# Fitting a minibinder to Peptidase E

A leucine, flanked by an isoleucine and a second leucine, sits in a greasy stretch of helix on Peptidase E from Oceanotoga. That stretch, with nearby strands and polar loops, is the site for an 80-residue minibinder.

The target sequence, possibly one domain of the protein: MKNIISIKHNKLEDSSNIMNIHKYIVESTEKLKPRVSYISAASYDSFKEIEEFYKIYSEILGCSIIPITLTNKEYDFEELENIIYNSDILFLGDGDILLLYNYLISNGMDIILKNAYLKGIKIVGIGAGSSILYKNILIKNRSSAPIKINGLNFLDICINNLDSEDLKDDLLKLIIRQNLRCLHLRNESALEWIDNKINKIISSSKKKSYMIERDTNNNIQYTELI

The starting binder: MELRRLREMIEYFARRRLSPEEKRLAAAYVIAVYNRRYDEDDPLDDEEEEAAMRELAESFGIPFDERLYRRLREFDRRRL

The two are predicted to dock like this:
């Protein structure tokens, strides 16, 4: 069973809502002491981010953590395979999506992540670590129109990484012009994917998440997610 | 762009020991080339492509390295 949990948030822990998402992730493994590989490349292996991850996943949630510090250590491909294929959870941290992309690709992690996914290892991403799992990512551009960039294409859909207030009309024009199916997730929520299908939204907020796409008349349609 | 071609580019650049900033530019170039190929109603010439790449680098707040960009473009065009 192929499983991805995509967290829309920019801080690892700052509310009970986010802690409930982490609790759900750990409990969903059905293991007493899950093994978690944490990839921190997006934050350039920030010691502060790694320490915070340990606090949440080791001290509070009782997991066994192996940090994978791609910017600090040169790994053999087989070493990465061994670490990751023995994990219950592979967690991709937040930060700079380009930095994450480069370090993953340069270490052959696109292959290892794909194999882990096919093996049923739970892949979890937050922020940049979430967005990179999608086919396409819409990001803010300093000019006017948002930029569409490519992710690793584990999830065959576009993710909107823009704030709700930024360039709304230009976003909709891009969706229409390129016939995109685009997800807009509310903050402090997570989307669980099982076998490439949306299974559940984990959120306690009243705000809603949407699928945004054009219809046959070139009008924008919003479809509320479950 | 196929993940195979992306891997070939990364394997080539892995032998060059890139700085973190250079790796960010390489990733931005690969993403930009992929986006262009899917949006090609009006293909860009070399100067327009470079200008688009500079804009993309600026959007991510990374320094544009002209020599690195040209090496990435040469690698992409050789079809190894």

All structures and binding effects here are computed, not measured. Each trial mutates the incumbent, the best binder design so far.

## 1. P20I

P20 lies in helix 2 of the starting binder, which has no reliable placement on the target. Is the P20I version predicted to be a better binder?

Yes, and it becomes the incumbent. I20 packs against target Y44 and L99. Isoleucine probably helps by covering those hydrophobic side chains and restoring the backbone NH that proline lacks.

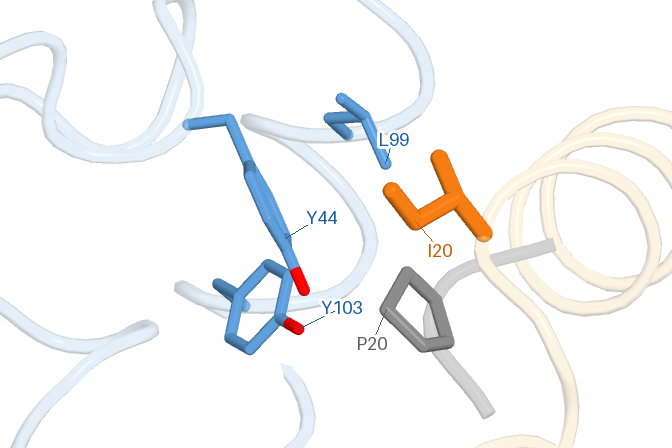
P20I with target Y44, L99 and Y103; close-ups show the old side chain in gray, the new in orange and target residues in blue. Throughout, dashed lines are the polar contacts of just the one model drawn; the description keeps to bonds found in a majority of the models.

## 2. E11R, I20V and R24E

Binder E11, in helix 1, grazes target I105 and S106, while I20 rests on Y44 and L99. Binder R24 packs on target D96, L98 and L99 and forms a salt bridge with D96. Is this variant a poorer binder in the model?

Yes, far poorer, with no dependable pose. Putting a negative charge beside target D96 is a likely cause, though the mutations are not separated here.

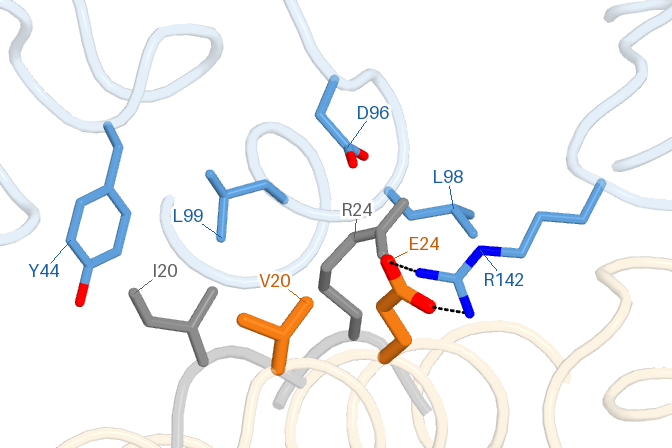
R24E and I20V with target Y44, D96, L98, L99 and R142.

## 3. A27L

Binder A27, in helix 2, sits against target L98. Is the A27L variant predicted to bind more strongly than the incumbent, or more weakly?

More weakly. The model can no longer place the binder confidently, suggesting that leucine needs more room than this spot offers.

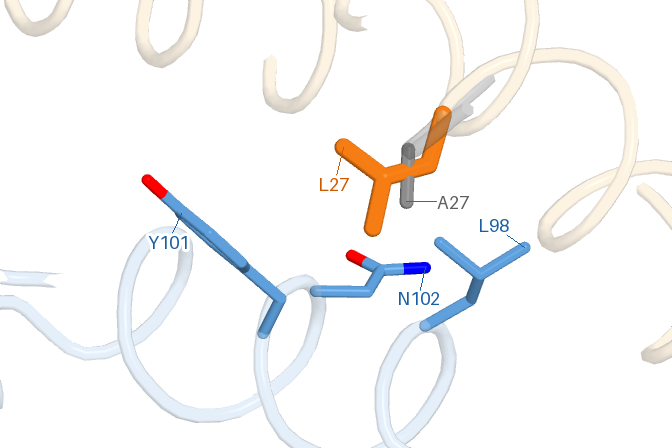
A27L with target L98, Y101 and N102.

## 4. I10V

In helix 1, binder I10 packs against target N102 and I105. Briefly, what does I10V do to predicted binding?

Very little, so I10 stays. Valine keeps those contacts and also touches S106. Either branched hydrophobe seems to suffice.

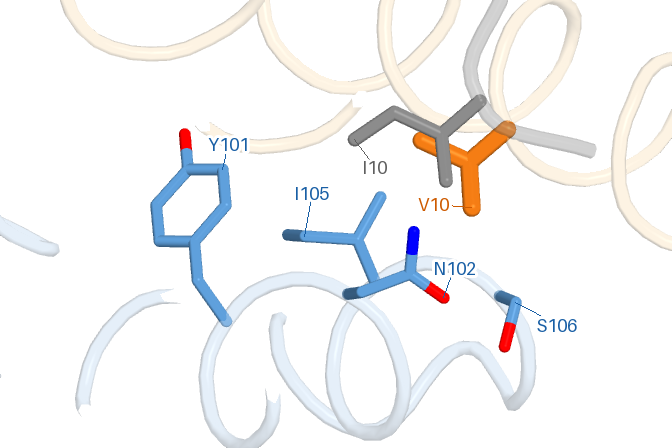
I10V with target Y101, N102, I105 and S106.

## 5. E55W and E58D

In helix 3, binder E55 hydrogen-bonds to target N141, S143 and S144, and E58 brushes R142. Do E55W and E58D together enhance computed binding?

No, they reduce it, and the pose becomes uncertain. Tryptophan cannot accept hydrogen bonds as glutamate does, and aspartate has a shorter reach. Either could contribute.

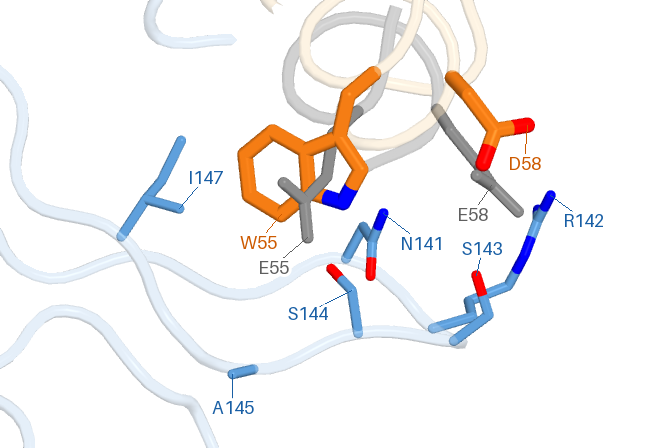
E55W and E58D with target N141, R142, S143, S144, A145 and I147.

## 6. L3I

Binder L3, early in helix 1, makes glancing contact with target D110 and L152. Does the model make L3I a better binder than the incumbent?

No, they are on par, and L3 remains. Isoleucine packs on target I105, apparently trading one modest contact for another.

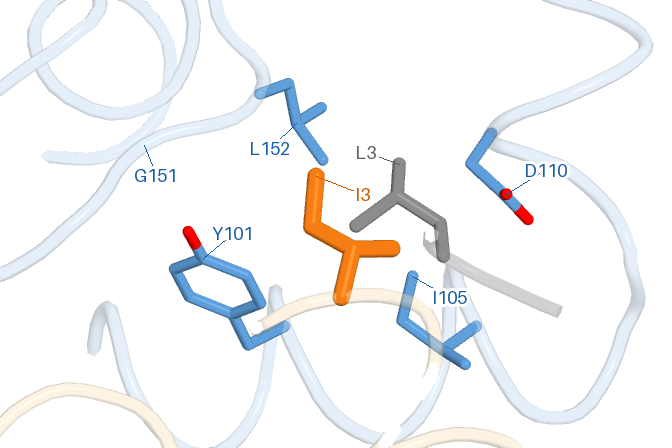
L3I with target Y101, I105, D110, G151 and L152.

## 7. N35D

Binder N35, in helix 2, packs on target N150 and hydrogen-bonds to it. Is N35D predicted to be a poorer binder?

No, an equivalent one, so N35 is kept. Aspartate preserves a hydrogen bond to N150. Binder I31 gains contacts with target L98 and N150 while binder E55 loses its hold on N141 and S144, changes that may cancel.

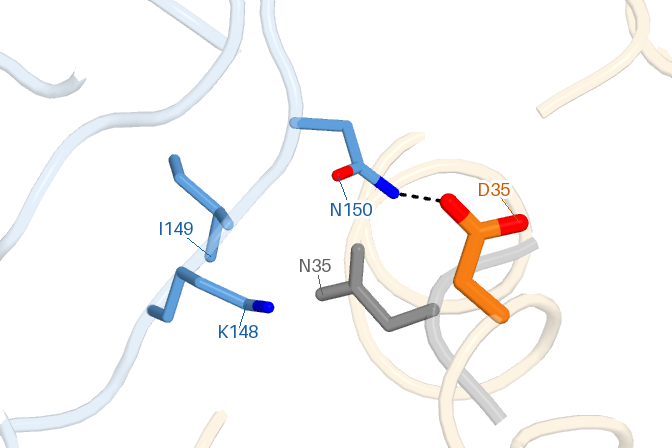
N35D with target K148, I149 and N150.

## 8. S59A

Binder S59, in helix 3, hydrogen-bonds to target N141. Which describes S59A in the model, a stronger binder or a weaker one?

A stronger one, and the new incumbent. Alanine only skims target K140, N141 and I147, while binder E55 now packs on I147 and binder V30 on Y101. A small, helix-favoring side chain may be worth more here than the lost hydrogen bond.

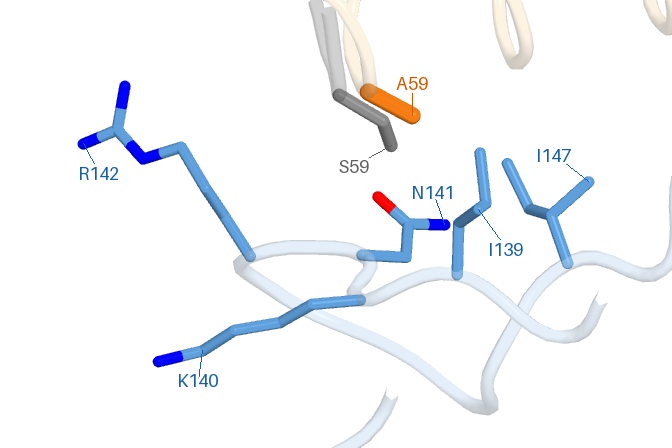
S59A with target I139, K140, N141, R142 and I147.

## 9. A28N

Binder A28, in helix 2, is in light contact with target L98. How does A28N affect predicted binding?

It impairs it badly, leaving no convincing pose. Asparagine is larger, polar and less suited to helices, probably a poor combination beside a leucine.

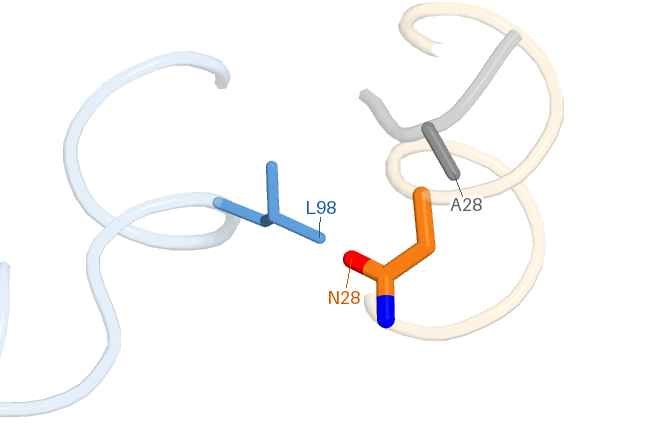
A28N with target L98.

## 10. A59L

Binder A59 lies just within reach of target K140, N141 and I147. Is A59L expected to enhance binding?

No, it reduces it sharply, and the model loses the pose. With serine and alanine both accommodated, crowding is the likeliest explanation.

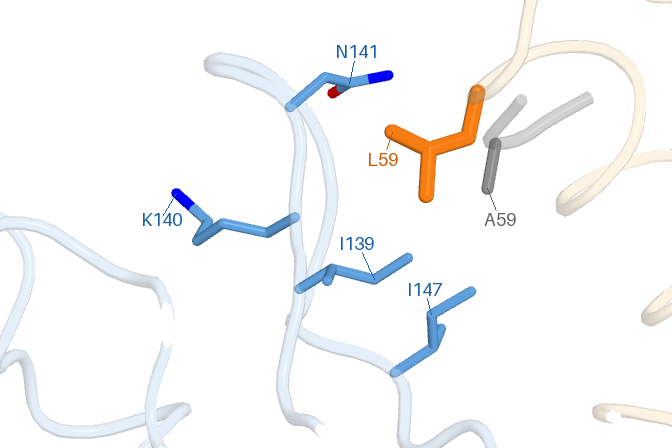
A59L with target I139, K140, N141 and I147.

## 11. A27M, E55R and F60I

Binder A27 packs on target L98 and N102, and E55 hydrogen-bonds to N141 and leans on I147. Binder F60, in helix 3, covers target I97, L98 and I139. Is this version a better binder by prediction?

No, a much poorer one, without a settled placement. Added bulk at 27, a reversed charge at 55 and the missing ring at 60 are all plausible causes.

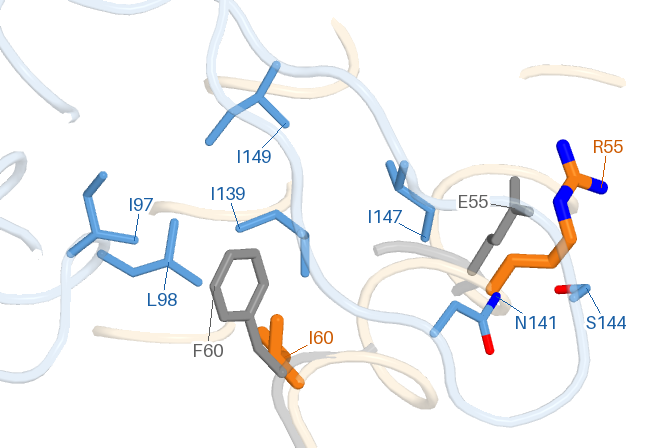
F60I and E55R with target I97, L98, I139, N141, S144, I147 and I149.

## 12. I20V

Binder I20 still rests on target Y44 and L99. Is I20V alone a poorer binder in the model?

No, it is comparable, and I20 is retained. Valine reaches the same residues, which suggests that the loss in trial 2 came from the other mutations.

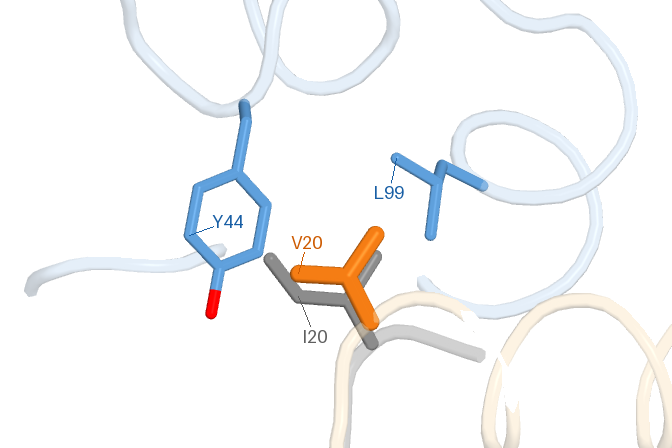
I20V with target Y44 and L99.

## 13. A26I

Binder A26, in helix 2, just brushes target N102. Is A26I predicted to bind more strongly or more weakly?

More strongly, so it takes over as incumbent. I26 has no consistent target contact, leaving the gain without a direct explanation. A subtle repositioning is possible, since binder A28 gains packing on target L98 and binder I31 and N35 add contacts with N150, while others fade.

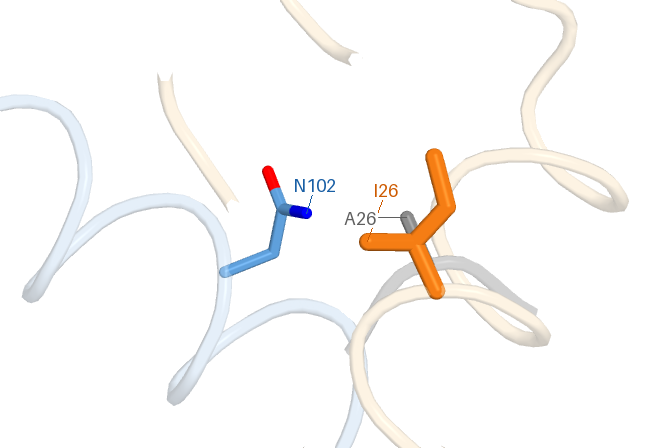
A26I with target N102.

## 14. I62E

From a binder loop, I62 packs against target L98. What is the computed effect of I62E on binding?

A severe impairment, with no trustworthy pose. A charged carboxylate is presumably a poor cover for the target's leucine.

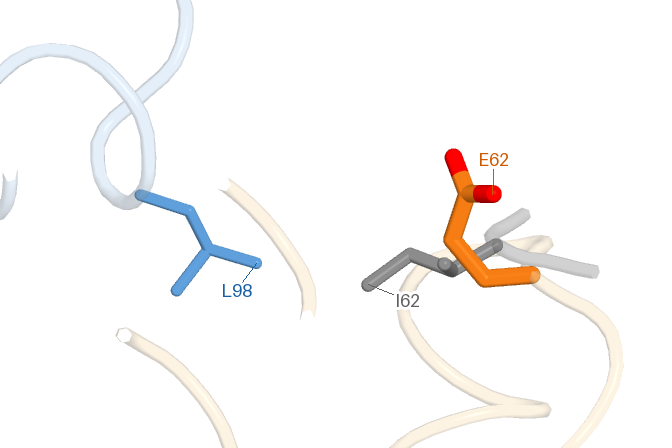
I62E with target L98.

## 15. I62Y

The incumbent still has I62 against target L98. Does I62Y enhance predicted binding?

No, it reduces it. Tyrosine still packs on L98, but binder R7 loses its packing on target I105 and binder E58 its salt bridge with R142. Despite new contacts elsewhere, the larger ring may nudge the binder into a poorer fit.

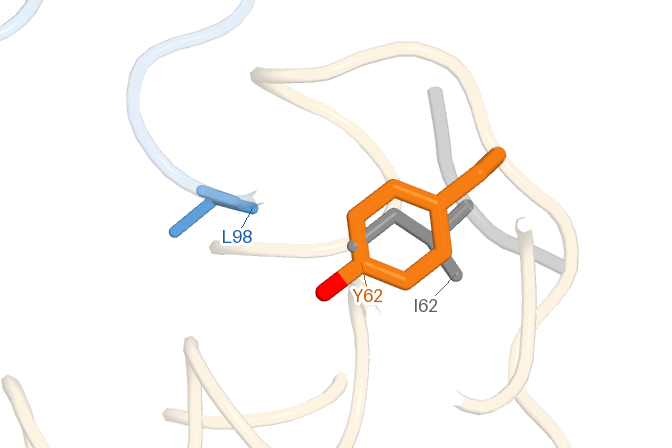
I62Y with target L98.

## 16. E11R and K23I

Binder E11 has no lasting target contact. Binder K23, in helix 2, packs on target N102 and Y103 and hydrogen-bonds to Y103. Is the version with E11R and K23I predicted to be a better binder?

Yes, and both mutations carry forward. R11 packs on target S106 and hydrogen-bonds to its backbone, while I23 covers L99, N102 and Y103. Arginine's reach and isoleucine's greasy surface could each help, so neither gets sole credit. The presence of E11R here also leaves R24E the main suspect in trial 2.

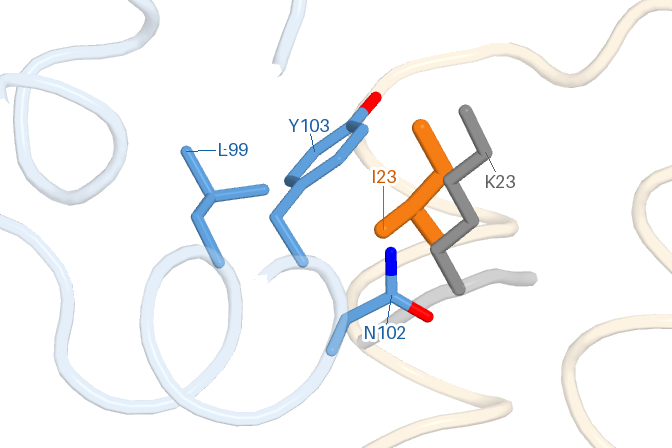
K23I with target L99, N102 and Y103.

## 17. E2I, L3F and I62V

Binder E2, in helix 1, makes no stable target contact, L3 packs on target D110, and I62 packs on L98. Does the model rate this variant a poorer binder?

No, a better one, and all three mutations are kept. F3 spreads across target I105, D110 and L152, V62 only grazes L98, and I2 has no steady contact. Binder Y34 gains a hydrogen bond to the backbone of target G151. The ring's wider coverage is a plausible source of the gain, but it is not tested alone.

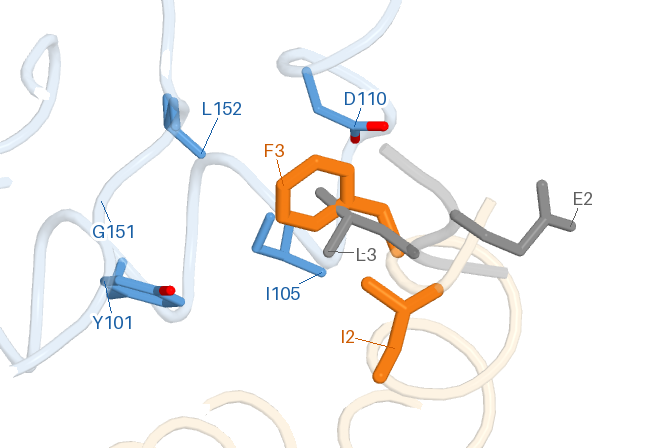
L3F and E2I with target Y101, I105, D110, G151 and L152.

## What this target wants

The best design overall carries E2I, L3F, E11R, P20I, K23I, A26I, S59A and I62V. It is predicted to bind far better than the start, with a confidently modelled interface.

Its sequence: MIFRRLREMIRYFARRRLSIEEIRLIAAYVIAVYNRRYDEDDPLDDEEEEAAMRELAEAFGVPFDERLYRRLREFDRRRL

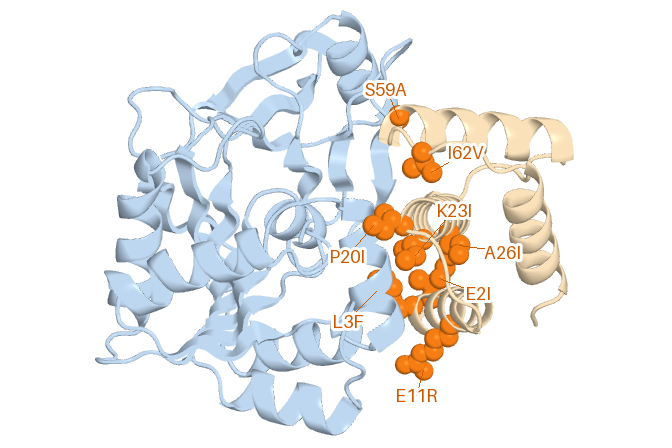
The final complex, with the target in pale blue, the binder in pale orange and side chains that differ from the start as orange spheres.

The predictions favor hydrophobic cover along the target's helical surface. Binder F60 lies over I97, L98 and I139, I23 over L99 and Y103, I31 over Y101 and I149, and F3 and I10 over I105. Isoleucine or valine serves at binder positions 10 and 20. Position 62 appears to suit a compact hydrophobe, and isoleucine is favored at 26 for less obvious reasons.

Polar partners complete the modelled interface. Binder R24 pairs with target D96, R7 with D110, D39 with K148 and E58 with R142. Binder R11, Y34 and N35 hydrogen-bond to the target's backbone, and E55 to its N141 and S144, though most of these contacts are not tested individually.

The predictions also favor keeping alanine at binder positions 27, 28 and 59. They argue against proline at 20, glutamate or tyrosine at 62 and, more tentatively, reversing the charge at 24 or replacing E55 or F60.